The target was a bacterial phosphohydrolase.

Target sequence: MTVIGYTRLDNLTLEQWELTNQSVEEVGNGLVDRICKTLLGLQEHIMGSQVNRLEHCLQTATRAFRDGADEETVVCALLHDIGDDLAPYNHGELAAAILRPYVSPENVWMIENHRIFLGYHYFHFMGLDRNERDQFKDHPAFERTVIFCDRWDQVSFDPDYDTMPLSDFRPMLESIFSRQPWA

Starting minibinder: MTVREEYILQVEGSVRFLRRLAGLLGDEELRRAAEEYAEYLEEKLENVDELSDEELREIMEEARRVEKEFQRLYVIQLQREMEAELRERRRR

Predicted starting complex, target first:
């Protein structure tokens, strides 16, 4: 496919725009592969915990899966820390941005805010309010976010856990990201 | 991406992780062991065409276990360094 030469948007023809616009679907076709490669890159994080960041994500997703969470929730668990490389100060927002076109608003909210809920377990060591999550008591995603952080996320630093490999989650990733975005 | 390609990428990630971790380990024998295992994995990757998918999966899974062992040793090192610093503060 030959790109036909515009150098600025203010003199586009309709044909030039249509060729450009067609490429969005092609970018989307590679999305799961890029997500998997990004997750694999988390393996290289050296942390003060006994597991690396990739293992943490896999363990969180494995625990959710074995607890009977639906496929969408398991994929959200797998991706919850995917933003740690590029967005170390707002990783939940990056993970939420990746998921937002494909998953429920409640699951997006859960991932976007999981740090506040996880803080129940460590904020007091920082002189912060461990109950900051309680401001969201009436939010429809409150209970699912409590469960996610308590039952699956904060426990996922166990080097001896029988964690499923990334390949086990790939069909779930393909299922979720094959959905019509913004449907 | 095939499952085989995923295994290869994960083993490549293990090599980079172990070399980076070796640079942080204070114990010379542990640094050497981590580097030697990374070299072993690189040799397997150089000859990857001779490996079946199952053999590659087994290597990937072994690498995950070895990474966890070295990471645990690094956490122990951090704990010892923290304890030594706290003892130094008490003597001041």
């Amino acid at each position: 496919m030959t790109v036909i030469g515009y150098t600025r948007l203010d003199n586009l023809t309709l044909e030039q725009w249509e060729l450009t616009n067609q490429s969005v679907e092609e970018v989307g076709n590679g999305l799961v592969d890029r997500i998997c490669k990004t997750l694999l890159g988390l393996q290289e994080h050296i942390m003060g915990s006994q597991v690396n960041r990739l293992e943490h994500c896999l363990q969180t997703a494995t625990r959710a899966f074995r607890d009977g969470a639906d496929e969408e929730t398991v994929v959200c668990a797998l991706l919850h820390d995917i933003g740690d490389d590029l967005a170390p100060y707002n990783h939940g927002e990056l993970a939420a941005a990746i998921l937002r076109p494909y998953v429920s608003p409640e699951n997006v909210w859960m991932i976007e805010n999981h740090r506040i809920f996880l803080g129940y377990h460590y904020f007091h060591f920082m002189g912060l309010d461990r109950n900051e999550r309680d401001q969201f008591k009436d939010h429809p995603a409150f209970e699912r976010t409590v469960i996610f952080c308590d039952r699956w996320d904060q426990v996922s630093f166990d080097p001896d856990y029988d964690t499923m490999p990334l390949s086990d989650f790939r069909p779930m990733l393909e299922s979720i990201f094959s959905r019509q975005p913004w449907a | 991406m095939t499952v085989r390609e995923e295994y290869i990428l994960q083993v490549e990630g293990s090599v980079r992780f172990l070399r980076r971790l070796a640079g942080l380990l204070g114990d010379e024998e542990l640094r050497r062991a981590a580097e030697e295992y990374a070299e072993y994995l690189e040799e397997k990757l150089e000859n990857v065409d001779e490996l079946s998918d199952e053999e590659l999966r087994e290597i990937m899974e072994e690498a995950r276990r070895v990474e966890k062992e070295f990471q645990r040793l690094y956490v122990i090192q951090l704990q010892r360094e923290m304890e030594a610093e706290l003892r130094e503060r008490r003597r001041r």

All structures and outcomes here were predicted by computation, and no binding was measured.

## Mutant 1: L9Y+E67R

Binder Leu9, in helix 1, lay against target Lys37 and Leu40, while binder Glu67, in helix 3, hydrogen-bonded to target Gln43 and Asn52. Once L9Y+E67R was made, the predicted interaction was undermined, and the starting design remained the baseline.

The tyrosine kept only target Leu40, and the arginine only target Gln43. Binder Gln10 and Ser14 lost their hydrogen bonds to that glutamine, suggesting that the larger side chains disturbed the polar network around it.

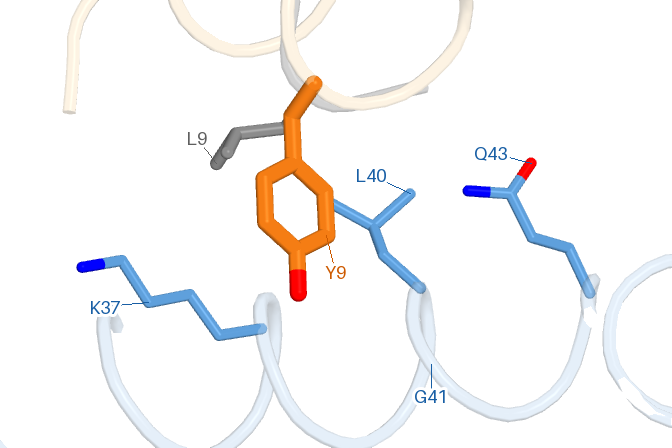
L9Y beside target Lys37, Leu40, Gly41 and Gln43, with the old side chain gray, the new one orange and target residues blue. Each close-up shows one of several predicted models, with close polar atoms joined by dashes; the discussion ignores those that don't recur across predictions.

## Mutant 2: E6N+R64K

Binder Glu6, in helix 1, touched target Leu166 and Ser167 and hydrogen-bonded to the serine's backbone. Binder Arg64, in helix 3, formed a salt bridge with target Glu55. With E6N+R64K logged, predicted affinity worsened sharply, and the baseline stood.

The binder could not be placed reliably, so no contacts explained the result. Either shorter side chain may have failed to reach its partner.

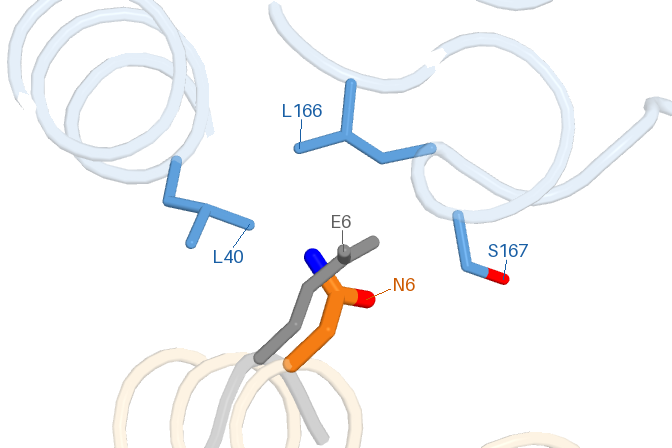
E6N beside target Leu40, Leu166 and Ser167.

## Mutant 3: M1E+R72M

The binder's N-terminal Met1 touched target Cys36 and bonded through its backbone to target Asp33. Binder Arg72, in helix 3, hydrogen-bonded to target Gln50 and paired with target Asp160. Given M1E+R72M, the binder was expected to bind worse, and neither edit was kept.

The glutamate found no lasting partner, and the methionine only grazed target Gln50. Losing the salt bridge and the terminal contacts could both have contributed.

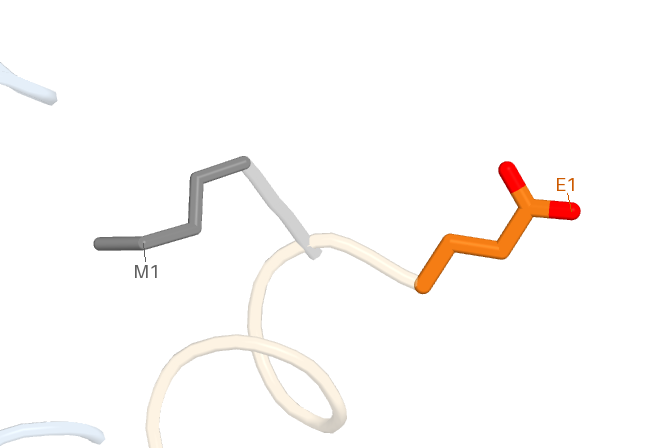
M1E with the old binder laid onto the new pose and no target residue near enough to draw.

## Mutant 4: R64K+R72H

Binder Arg64 and Arg72 formed salt bridges with target Glu55 and Asp160, respectively. When it came to R64K+R72H, modelled binding got worse, leaving the baseline unchanged.

Both bridges disappeared, as did the one from binder Lys68 to target Glu55. Lysine is shorter than arginine, and histidine is shorter still and mostly neutral, so these acids probably called for reach as well as charge.

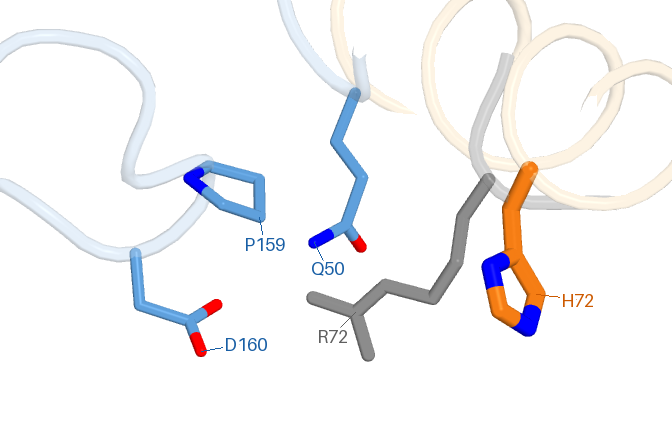
R72H beside target Gln50, Pro159 and Asp160.

## Mutant 5: E67F+R72N

Binder Glu67 bonded to target Gln43 and Asn52, and binder Arg72 to target Gln50 and Asp160. The entry for E67F+R72N showed a strongly unfavorable computed effect on binding, and the pair was dropped.

No dependable pose emerged to explain it. Phenylalanine's ring cannot make glutamate's hydrogen bonds and asparagine cannot form a salt bridge, so helix 3 may have lost support at both sites.

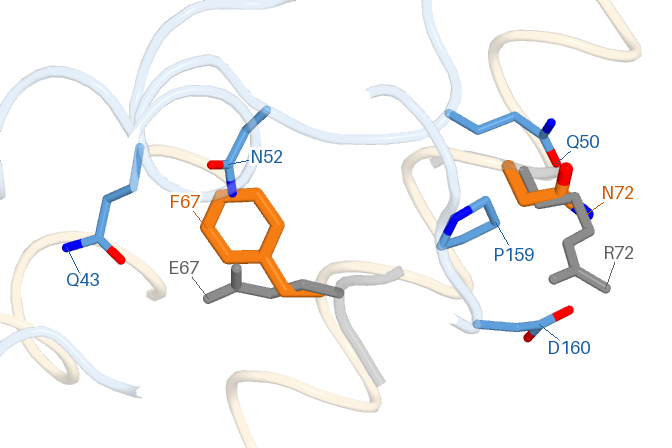
E67F+R72N beside target Gln43, Gln50, Asn52, Pro159 and Asp160.

## Mutant 6: Q10Y+E67A

Binder Gln10, in helix 1, rested on target Leu40 and bonded through its backbone to target Gln43. Binder Glu67 engaged target Gln43 and Asn52. Once Q10Y+E67A was made, the predicted interaction was strengthened, and this mutant became the baseline.

The tyrosine kept the glutamine's contacts and also leaned on target Gln43, while the alanine made no stable contact. Binder Arg64 gained a hydrogen bond to the backbone of target Thr163. The ring's extra surface may have outweighed the lost bonds, though neither edit was tested alone.

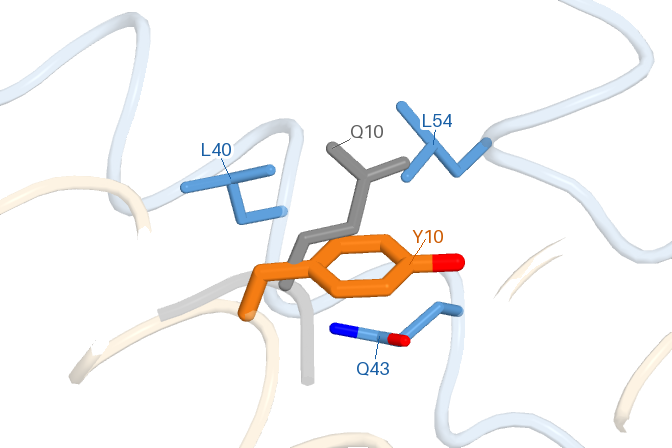
Q10Y beside target Leu40, Gln43 and Leu54.

## Mutant 7: Y10H+A67E

Binder Tyr10 lay against target Leu40 and Gln43, while binder Ala67 had no regular partner. With Y10H+A67E logged, predicted affinity improved, and both edits entered the baseline.

The histidine stayed on target Leu40 and bonded to target Gln43 through both side chain and backbone. The restored glutamate again reached target Gln43 and Asn52, and binder Glu6 settled against target Leu166 and Ser167. A fuller hydrogen-bond network, to which both edits contributed, was the likely reason.

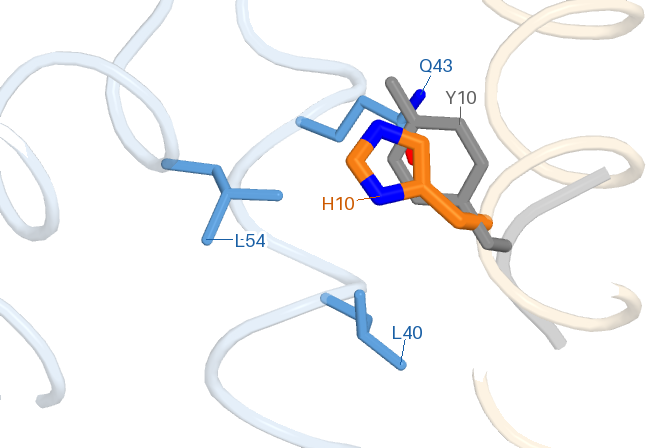
Y10H beside target Leu40, Gln43 and Leu54.

## Mutant 8: F17L+R20K

In helix 1, binder Phe17 covered target Glu44 and Ile46, while binder Arg20 touched that isoleucine and bonded to the glutamate's backbone. Given F17L+R20K, the binder was expected to bind better, and the pair was carried forward.

The leucine touched only target Ile46, and the lysine kept the arginine's contacts. Binder Leu24 lost touch with target Ile46. The contacts did not explain the gain, though removing a ring from beside a charged residue might have helped.

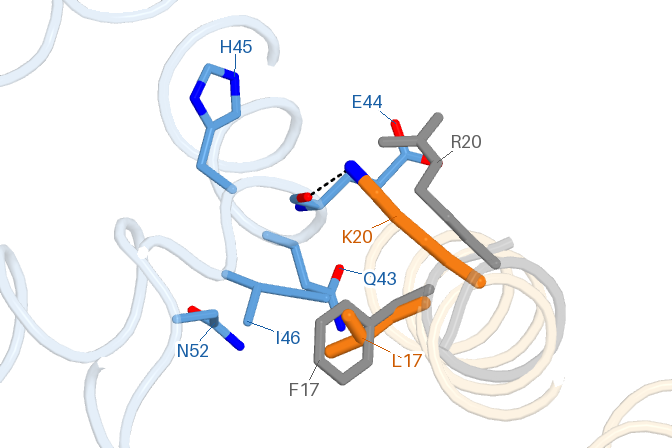
F17L+R20K beside target Gln43, Glu44, His45, Ile46 and Asn52.

## Mutant 9: K68Y+Y74L

In helix 3, binder Lys68 formed a salt bridge with target Glu55 and lay along target Pro159, while binder Tyr74 covered target Ile46. When it came to K68Y+Y74L, modelled binding got much worse, and the baseline held.

The new tyrosine added contact with target Val51 but replaced the salt bridge with a hydrogen bond. The leucine scarcely reached target Ile46. Lost charge pairing and thinner hydrophobic cover were both plausible causes.

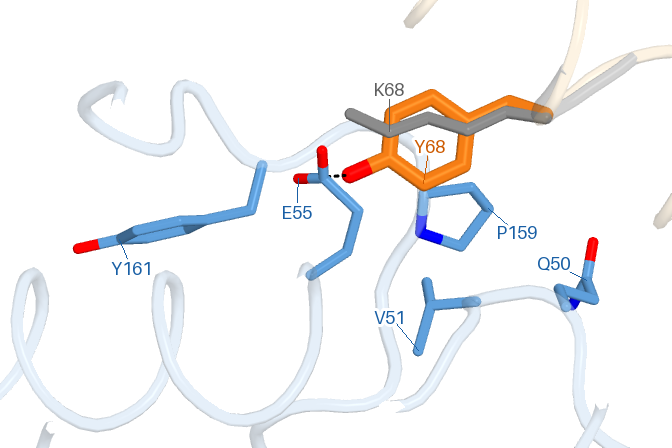
K68Y beside target Gln50, Val51, Glu55, Pro159 and Tyr161.

## Mutant 10: M1R+R64L

The backbone of binder Met1 bonded to target Asp33, and binder Arg64 engaged target Glu55 and the backbone of target Thr163. The entry for M1R+R64L was strongly unfavorable for predicted binding, so both edits were discarded.

The new arginine sat near target Arg170, and the leucine merely brushed target Gln43. Charge repulsion and the lost polar bonds probably outweighed a new salt bridge from binder Lys20 to target Glu44.

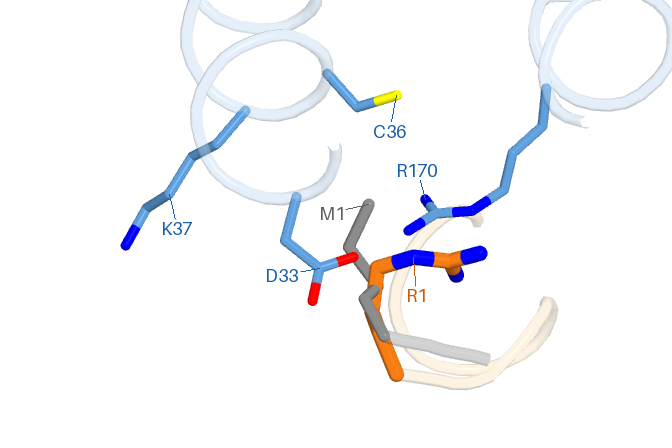
M1R beside target Asp33, Cys36, Lys37 and Arg170.

## Mutant 11: H10Y+L25F

Binder His10 touched target Leu40 and bonded to target Gln43, while binder Leu25, in a loop, had no consistent target contact. Once H10Y+L25F was made, the predicted interaction was severely undermined, and the baseline stayed.

The tyrosine traded target Leu40 for Leu54 and lacked the side-chain bond to target Gln43. Binder Glu6 also lost its contacts. These losses probably mattered, although the phenylalanine, still off the interface, could have acted through the binder's fold.

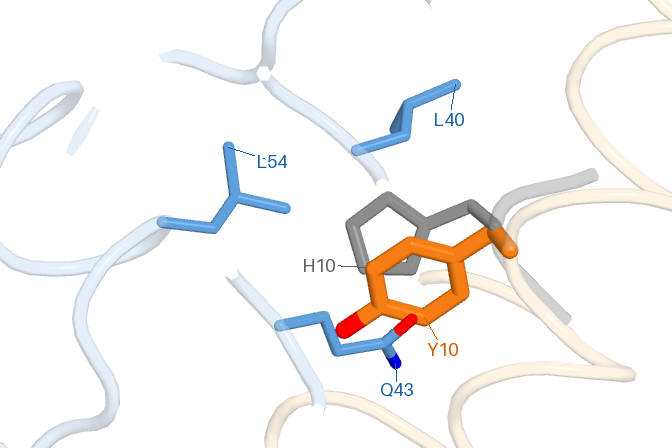
H10Y beside target Leu40, Gln43 and Leu54.

## Mutant 12: E6K+L21M

Binder Glu6 met target Leu166 and Ser167, and binder Leu21, in helix 1, rested on target Ile46. With E6K+L21M logged, predicted affinity worsened greatly, and neither edit was retained.

The pose was too uncertain to read contacts from. As with E6N+R64K, this accompanied loss of the binder's acid at position 6, hinting that it helped locate helix 1, though the methionine could not be excluded.

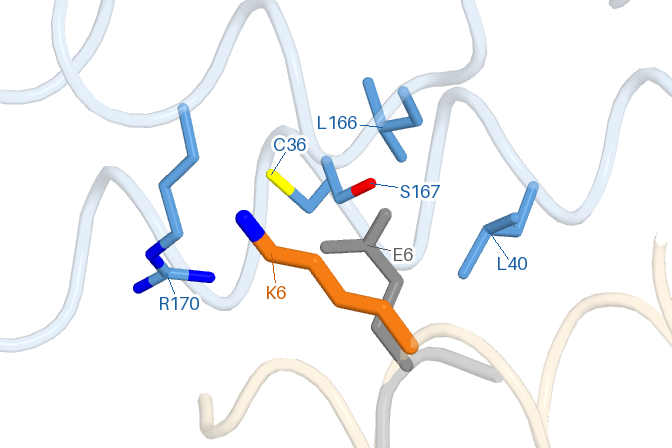
E6K laid onto the earlier design's pose, beside target Cys36, Leu40, Leu166, Ser167 and Arg170.

## Mutant 13: H10Y+E28P

Binder His10 engaged target Leu40 and Gln43, while binder Glu28, in helix 2, had no lasting target partner. Given H10Y+E28P, the binder was expected to bind worse, and the baseline was kept.

The tyrosine again favored target Leu54 and lacked the side-chain bond to target Gln43, while the proline stayed off the interface. The repetition suggested that histidine suited this site better, but proline could also have strained its helix.

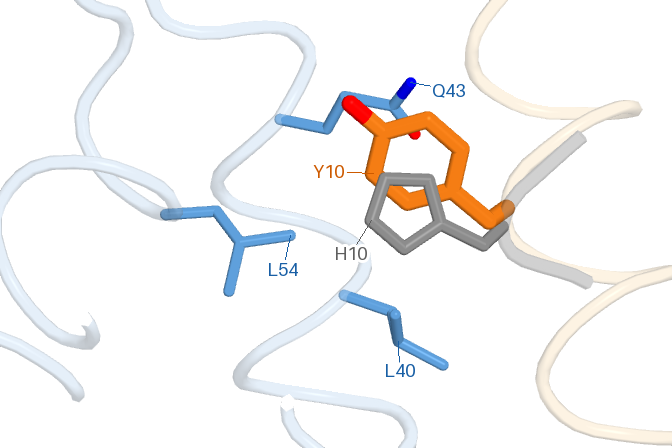
H10Y beside target Leu40, Gln43 and Leu54.

## Mutant 14: L17F+E67M

Binder Leu17 touched target Ile46, and binder Glu67 hydrogen-bonded to target Gln43. When it came to L17F+E67M, modelled binding got worse, and the pair was set aside.

The phenylalanine regained target Glu44, the methionine only skimmed target Gln43, and binder Glu6 lost its hold. The missing hydrogen bonds, the returning ring, or both may have been responsible.

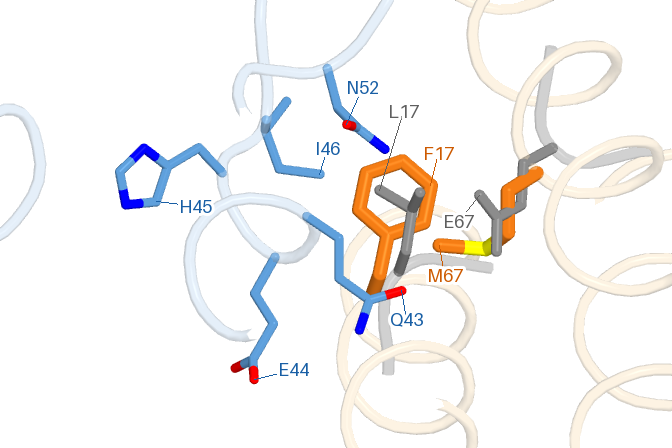
L17F+E67M beside target Gln43, Glu44, His45, Ile46 and Asn52.

## Mutant 15: L9F+K20Y

Binder Leu9 lay against target Lys37 and Leu40, while binder Lys20 touched target Ile46 and bonded to the backbone of target Glu44. The entry for L9F+K20Y showed a strongly unfavorable computed effect on binding, and the baseline remained.

Both rings kept the old nonpolar contacts, but the bond to target Glu44 vanished. That loss or the added bulk may have caused the decline, though the contacts hardly accounted for its size.

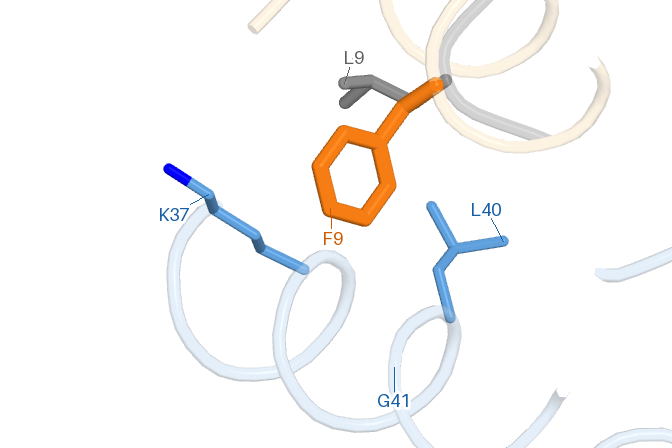
L9F beside target Lys37, Leu40 and Gly41.

## Final design

The best design was mutant 8, which differed from the start by Q10H+F17L+R20K. It was predicted to bind far better than the start, with a confidently modelled interface.

Final sequence: MTVREEYILHVEGSVRLLRKLAGLLGDEELRRAAEEYAEYLEEKLENVDELSDEELREIMEEARRVEKEFQRLYVIQLQREMEAELRERRRR

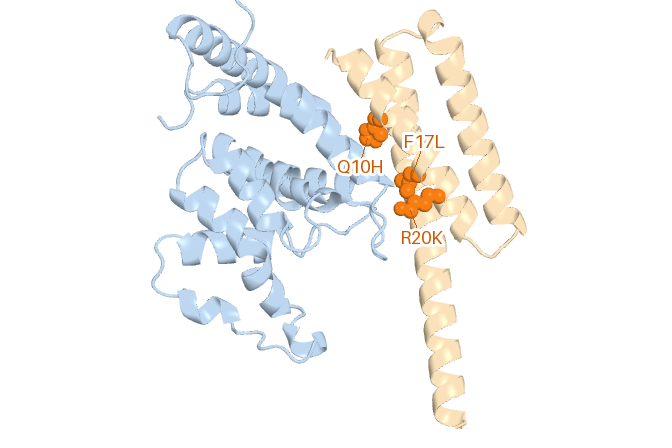
The final complex, with the target pale blue, the binder pale orange and the side chains changed by Q10H+F17L+R20K as orange spheres.

## What the predictions favored

On binder helix 1, the predictions favored acidic Glu6 at target Leu166 and Ser167, aliphatic Leu9 at target Lys37 and Leu40, and a small polar ring, His10, bonding to target Gln43. Binder Ser14 and Glu67 also bonded to that glutamine. Basic binder Arg16 and Lys20 engaged target Glu44, while binder Leu17, Leu21 and Tyr74 gave target Ile46 hydrophobic cover.

On binder helix 3, they favored long, positive side chains: Arg64 and Lys68 for target Glu55, and Arg72 for target Asp160. Binder Gln71 added hydrogen bonds to the backbone of target Ser49 and Val51.

Because edits came in pairs, the advice for any single position remained an inference. In the binder, the predictions argued against replacing Glu6 or those helix 3 bases, placing a charged side chain at position 1, or putting aromatic rings at 9 or 20. At binder position 67, alanine was tolerated alongside Tyr10, but arginine, phenylalanine and methionine appeared only in mutants predicted to bind worse.